Interviewer: A tyrosine on a beta strand sits amid a phenylalanine, two arginines and a helix at our site on a DUF6950 domain-containing protein from a marine sediment metagenome. The binder is a nanobody, numbered sequentially rather than by an antibody scheme.

The target sequence: MSSLRIKRLPDWPIRLNEYIVKAQSEQFDLGTHDCCTFAAGAVEAMTGVDPMADFRGKYDGWKSALKALKKIGKGELYDTLKDKFGEPLRGVYAHKGDVVMYEDCCGIYLSRFGMFIGENGIAYVRLRHLEHTFRIPY

The starting nanobody: QVQLQESGGGLVQAGGSLRLSCAGSGRTSDIVSVAWFRQAPGKEREFVSSIIFLIGLLVYRDSVKGRFTIARDNAANAVYLQMNSLKPEDTAVYYCAAKVYEREDYYWGQGTQVTVSS

The two are predicted to dock like this:
């Protein structure tokens, strides 16, 4: 069971699209614009709830990010997402707006791909390569 | 495996218009998005506009919103940047860049010069 009680707002597709436009122009920066803050921002846009509120301001580099996962999360990103969103489905079952995982990063599923914010820019990962999807409830 | 070639640059007076073209060759079916960047002498390369193909998302730098329009022509295998109401500060080398699935890095074109005289 997820520790978050969240549900998509009626106009979530418009809210998600507006968020993606804003996020596309932002520069990678751990703690403010990274794969996790990007995914969390998308969830907040769709639901009104920030799923990483407890992590805000707690990290600004890779060492502090790992410490935050141990102190605030469940040790690993996967287990932290599972605690927040519940048991995942296989990645191939992703719906637009779901939180998806690929190579220890989280992102947001869109039409036919997951979108991930990485150090070298945005990565787009095909559905068949997504490892997990966490359903954001309708 | 993806090659990009820009065209359509040139000299234009302030208030004028130009249309840049980004033609792709090679494995263009793997392209997810195309972006335009520009670089003025002595300045860093900056984002101008982008299009994500399958979701039709268009993004613009604030300073060009309402003046520039990005569009895709699937039949021509090309992306265009229509630039209207040009200003001297738009003077730069314009580059198109493509992203493909599973990669963070862009494939870059060679650039085309745009010069806007006052």

How do they meet?

Designer: All structures and outcomes here come from a structural model, so they are plausible predictions that no measurement has confirmed. The nanobody's CDR1 and CDR2 loops cover that tyrosine, Tyr124, and nearby Phe113. CDR2 also reaches the helix, while CDR3 runs along the strand. Each mutant is compared with the parent sequence, the best design so far.

Interviewer: What does methionine in place of Leu57 do in CDR2?

Designer: It is expected to help, and it joins the parent sequence. Both side chains rest against Ile20 and Val21 on the target's helix, so the contacts don't explain the gain. Flexible methionine may simply fit more comfortably.

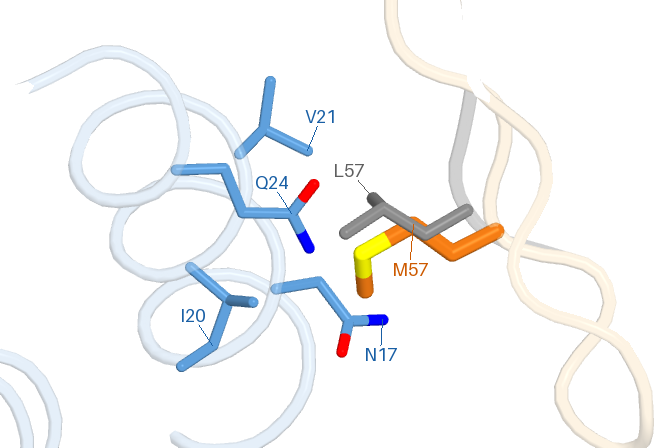
Methionine (orange) in place of Leu57 (gray), with target Asn17, Ile20, Val21 and Gln24 (blue). Only one of the repeated predictions is pictured each time, with dashes for its possible hydrogen bonds; the text goes by what most predictions agree on, which may be fewer bonds.

Interviewer: And methionine in place of Tyr101, with valine in place of Glu104, in CDR3?

Designer: Predicted binding is far weaker. The tyrosine lies against target Phe113, Tyr124 and Arg126, and the glutamate hydrogen-bonds to target Asn120. The mutant cannot be placed reliably, and either mutation could be responsible.

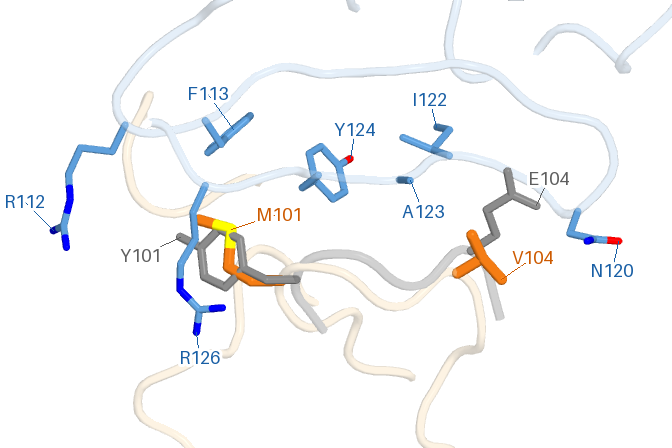
Methionine at 101 and valine at 104, with target Phe113, Asn120, Tyr124 and Arg126.

Interviewer: What about tryptophan in place of Ile52 and arginine in place of Val59, in CDR2?

Designer: That mutant scores far below the parent sequence. Isoleucine contacts target Phe113 and Tyr124, while valine grazes the helix. The larger replacements may not fit, though there is no dependable pose to check.

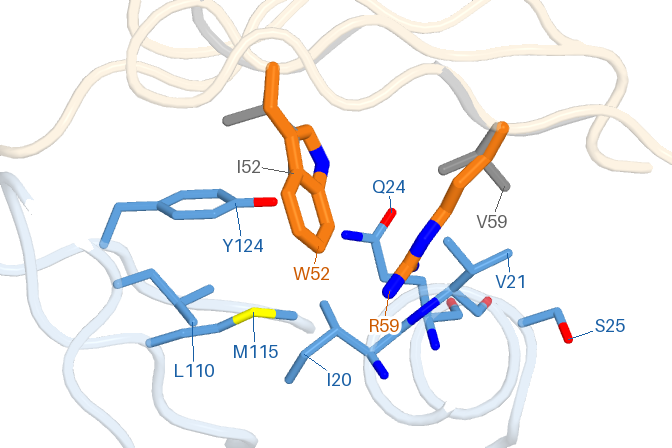
Tryptophan at 52 and arginine at 59, overlaid on the parent's pose, with target Val21, Gln24 and Tyr124.

Interviewer: Glutamate in place of Ile55, in the same loop?

Designer: This is a better predicted binder, and the mutation stays. Glutamate keeps isoleucine's contacts with target Ser111 and Phe113, reaches Leu110, and hydrogen-bonds to Ser111's backbone and side chain. Satisfying that polar loop probably outweighs a hydrogen bond lost between binder Glu102 and target His129.

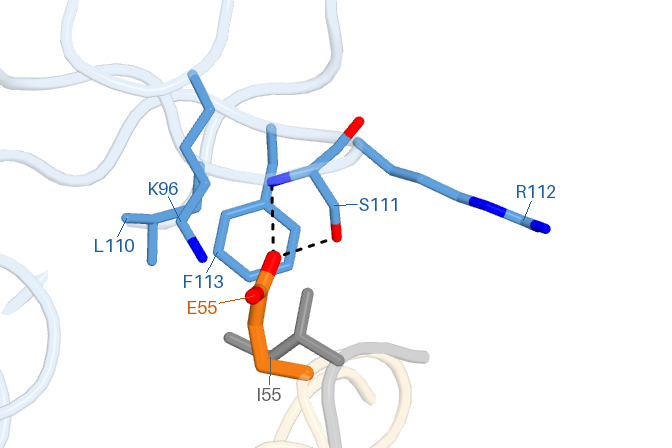
Glutamate in place of Ile55, with target Leu110, Ser111 and Phe113.

Interviewer: How does aspartate in place of Ser29 fare in CDR1?

Designer: Predicted binding is about the same, so serine remains. Neither residue makes lasting contact with the target.

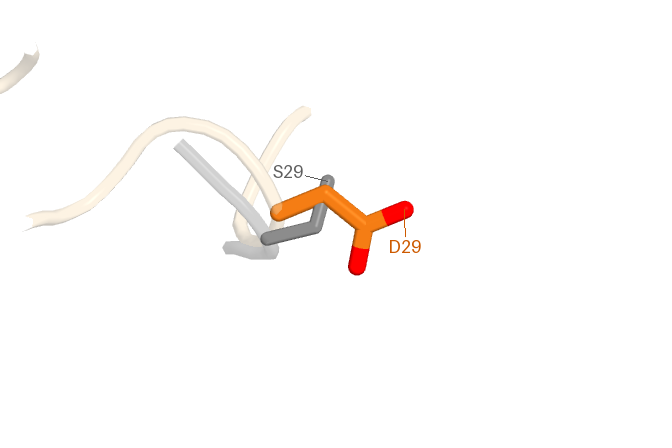
Aspartate in place of Ser29, with no target residue near enough to draw.

Interviewer: Tyrosine in place of both Ile52 and Val59?

Designer: The pair is expected to hurt badly. Tyr52 keeps the contacts with the target's aromatic rings and adds hydrogen bonds to its Gln24 and Tyr124, while Tyr59 still meets target Val21. But binder Glu55 loses its hold on target Leu110 and Ser111, suggesting that the added bulk displaces CDR2.

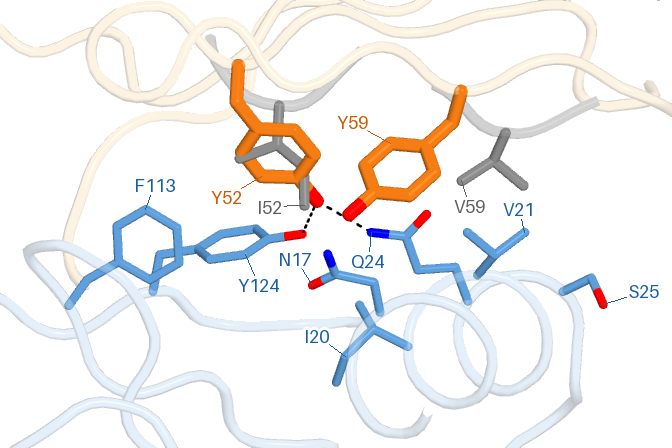
Tyrosines at 52 and 59, with target Val21, Gln24, Phe113 and Tyr124.

Interviewer: What of glutamine in place of Ser33, in CDR1, with valine in place of Tyr101?

Designer: It is a poorer predicted binder. Serine only brushes target Tyr124, whereas glutamine hydrogen-bonds to it and Gln24, and valine keeps tyrosine's partners. Despite some gains elsewhere, binder Ile52 and Glu55 both leave target Phe113, which may cost more than the new bonds repay.

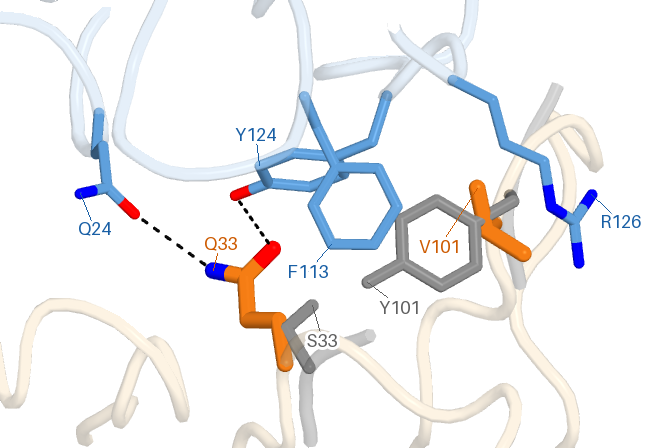
Glutamine at 33 and valine at 101, with target Gln24, Phe113, Tyr124 and Arg126.

Interviewer: And aspartate in place of Leu54, in CDR2, with threonine in place of Glu104?

Designer: Predicted binding is stronger, and both carry forward. Leucine merely leans on target Arg112, while aspartate adds a salt bridge. Threonine gives up glutamate's bond to the side chain of target Asn120, keeps the one to its backbone, and trades contact with Gly118 for Gly121 and Ala123. Either mutation could supply the gain.

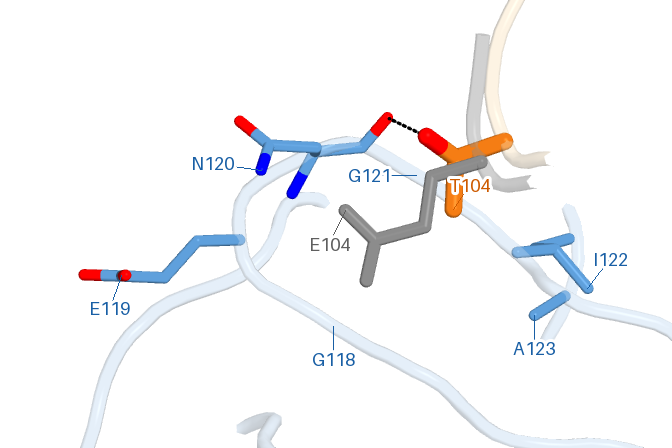
Threonine in place of Glu104, with target Asn120, Gly121 and Ala123.

Interviewer: Isoleucine in place of Leu58, in CDR2?

Designer: It scores about level with the parent sequence and isn't kept. Both side chains only skim target Val21.

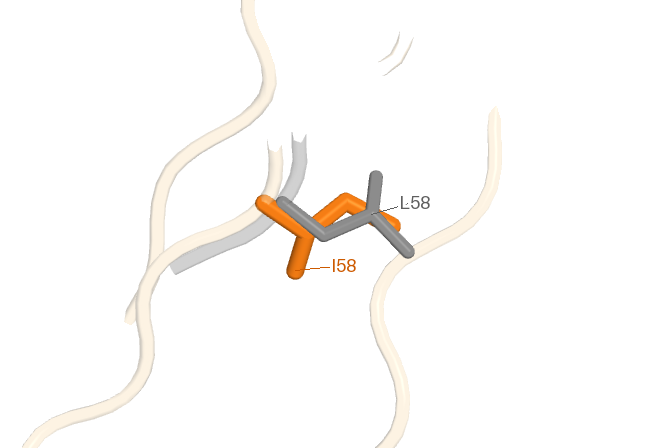
Isoleucine in place of Leu58, with no target residue in drawing range.

Interviewer: How about proline in place of Ser33, with leucine in place of Phe53 in CDR2?

Designer: This mutant scores above the parent sequence and replaces it. Proline sits more fully against target Tyr124 than serine does, although binder Ile52 and Lys99 lose contact with that ring. Neither residue at 53 steadily touches the target. Packing or loop shape could explain the gain, but the two effects aren't separated.

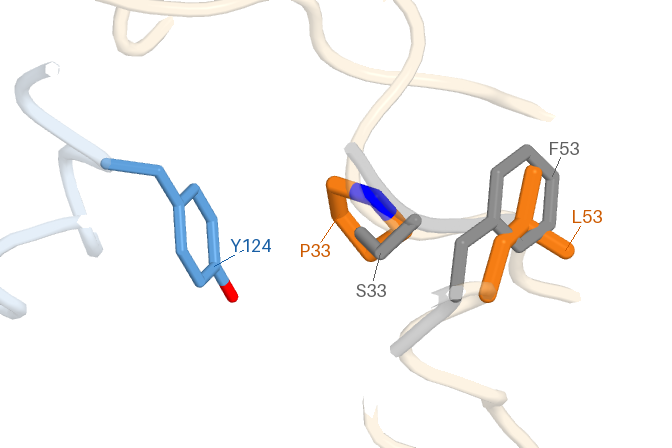
Proline at 33 and leucine at 53, with target Tyr124.

Interviewer: Isoleucine in place of Val59, with arginine in place of Tyr101?

Designer: That is expected to be a much weaker binder, with no trustworthy pose. In the parent sequence, valine meets target Val21 and Gln24, and tyrosine lies beside target Arg126. Another arginine might be repelled there, though isoleucine may contribute too.

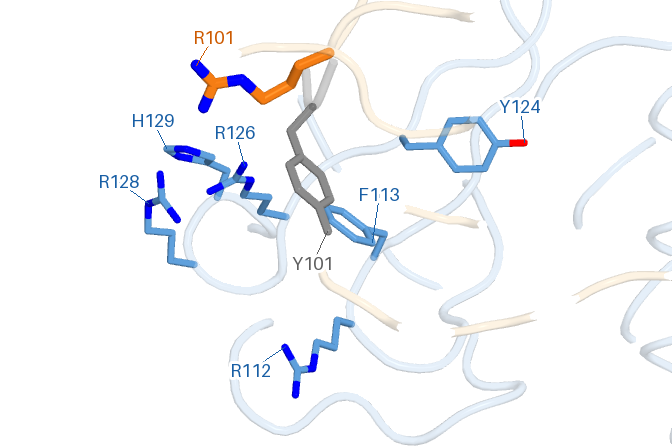
Arginine in place of Tyr101, with target Phe113, Tyr124 and Arg126.

Interviewer: What does lysine in place of Leu58 do?

Designer: Predicted binding hardly changes, so leucine stays. Lysine also just brushes target Val21, probably too lightly for its charge to matter.

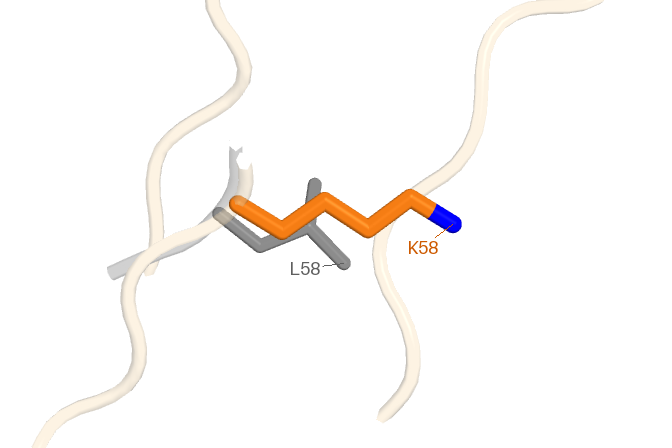
Lysine in place of Leu58, with no target residue close enough to show.

Interviewer: Leucine in place of Tyr101, and arginine in place of its neighbour Glu102?

Designer: The mutant scores far below the parent sequence, and its placement is uncertain. Glu102 pairs backbone to backbone with target Tyr124 and forms a salt bridge with Arg126. Reversing that charge and removing the adjacent ring are both plausible causes.

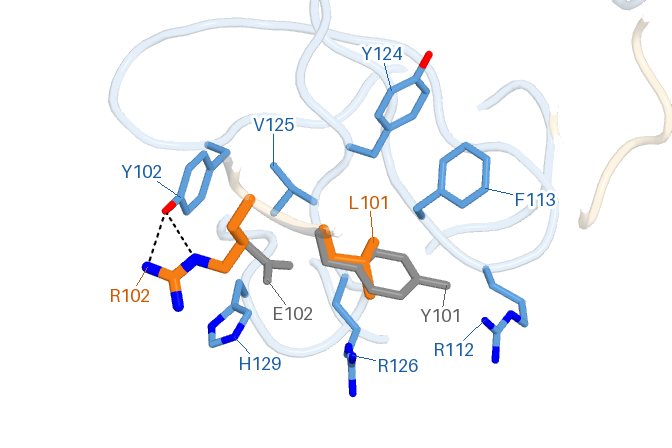
Leucine at 101 and arginine at 102, with target Phe113, Tyr124, Arg126 and His129.

Interviewer: And glutamine in place of Tyr101?

Designer: Predicted binding is far weaker. Glutamine hydrogen-bonds to target Arg126 but loses Phe113 and Tyr124. Binder Glu102 also loses its salt bridge, although Glu55 gains one with target Lys96. This mutation isolates Tyr101, whose broad ring probably organizes the aromatic patch.

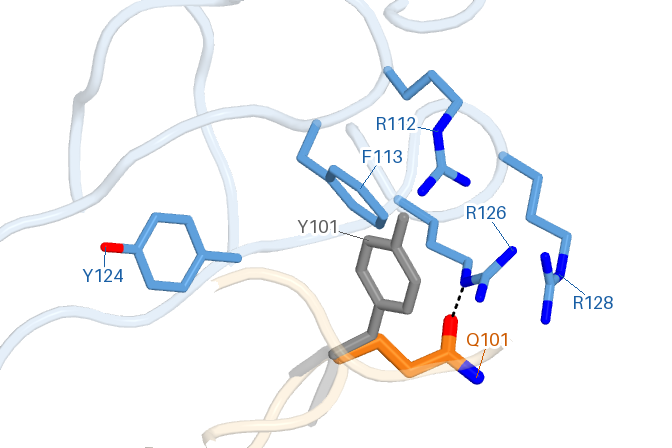
Glutamine in place of Tyr101, with target Phe113, Tyr124 and Arg126.

Interviewer: Valine in place of Pro33?

Designer: It is expected to make little difference, and proline stays. Both rest on target Tyr124, so proline's rigidity seems unnecessary.

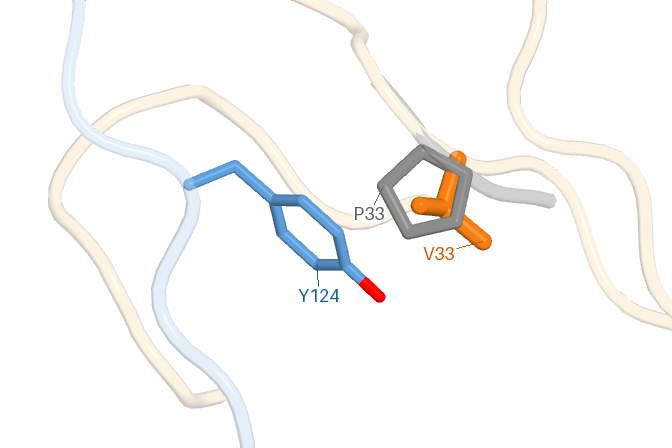
Valine in place of Pro33, with target Tyr124.

Interviewer: What about serine in place of Asp30, in CDR1, with threonine in place of Leu58?

Designer: The pair scores roughly even with the parent sequence, and neither is kept. Serine loses aspartate's salt bridge to target Arg126, and threonine, like leucine, scarcely reaches target Val21. That bridge appears dispensable, perhaps because binder Glu102 also pairs with the arginine.

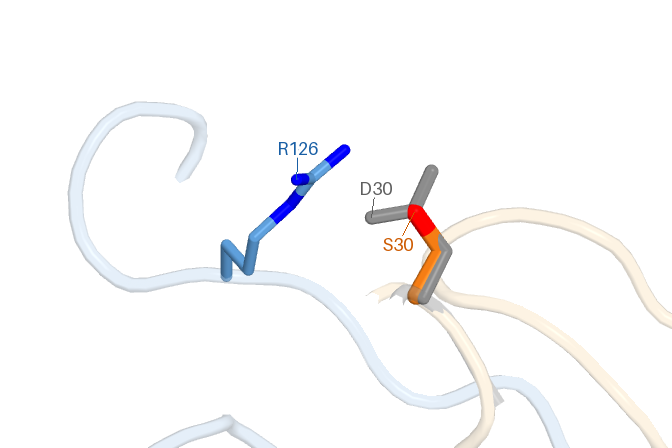
Serine in place of Asp30, with target Arg126.

Interviewer: Glutamine in place of Val59, with histidine in place of Lys99 in CDR3?

Designer: It is a much poorer predicted binder. Glutamine trades packing against the helix for a hydrogen bond to target Val21's backbone. Histidine touches target Tyr124 but loses lysine's bond to the backbone of Ile122. Either exchange could be costly.

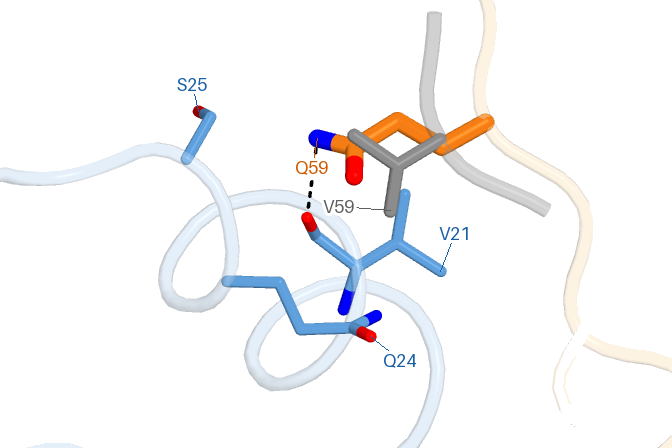
Glutamine in place of Val59, with target Val21, Gln24 and Ser25.

Interviewer: And leucine in place of Glu102?

Designer: It is expected to hurt. Leucine keeps the backbone pairing with target Tyr124 and touches the target's Tyr102 and Val125, but loses the salt bridge and hydrogen bond to Arg126. Nonpolar contact apparently cannot replace them.

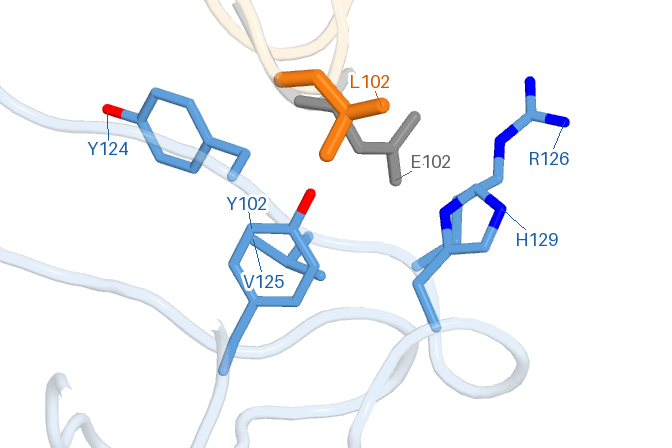
Leucine in place of binder Glu102, with target Tyr102, Tyr124, Val125 and Arg126.

Interviewer: Which design comes out best overall?

Designer: The one carrying Pro33, Leu53, Asp54, Glu55, Met57 and Thr104. It is expected to be a far stronger binder than the starting nanobody, and its interface is modelled with confidence.

Its sequence: QVQLQESGGGLVQAGGSLRLSCAGSGRTSDIVPVAWFRQAPGKEREFVSSIILDEGMLVYRDSVKGRFTIARDNAANAVYLQMNSLKPEDTAVYYCAAKVYERTDYYWGQGTQVTVSS

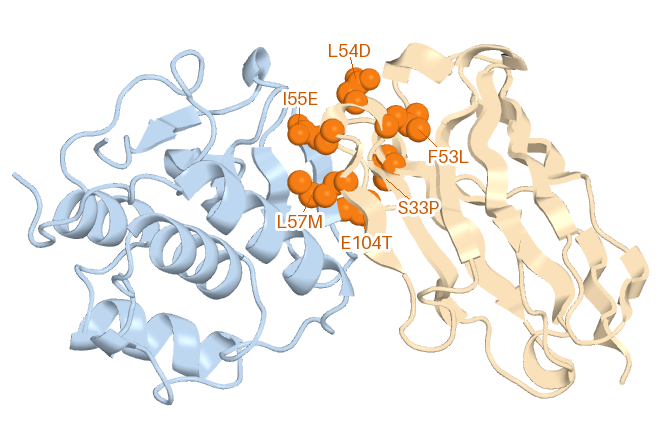
The final complex, with the target pale blue, the binder pale orange and side chains that differ from the start as orange spheres.

Interviewer: So what does this target want from a binder?

Designer: The predictions favor tyrosine at binder position 101 against target Phe113 and Tyr124, supported by compact nonpolar residues at 32, 33 and 52. They favor acidic side chains around that patch: Glu102 for target Arg126, Glu55 for target Ser111, and possibly Asp54 for target Arg112. Binder Met57 and Val59 cover the helix, while Lys99 and Thor104 meet the strand and its preceding loop. Positions 29, 30 and 58 appear tolerant.

They argue against replacing Tyr101 or removing the negative charge at 102. Bulkier residues at 52 and 59, and histidine at 99, also look unfavorable, though only paired mutations show this. An added hydrogen bond seems a poor bargain when it unseats neighbouring contacts.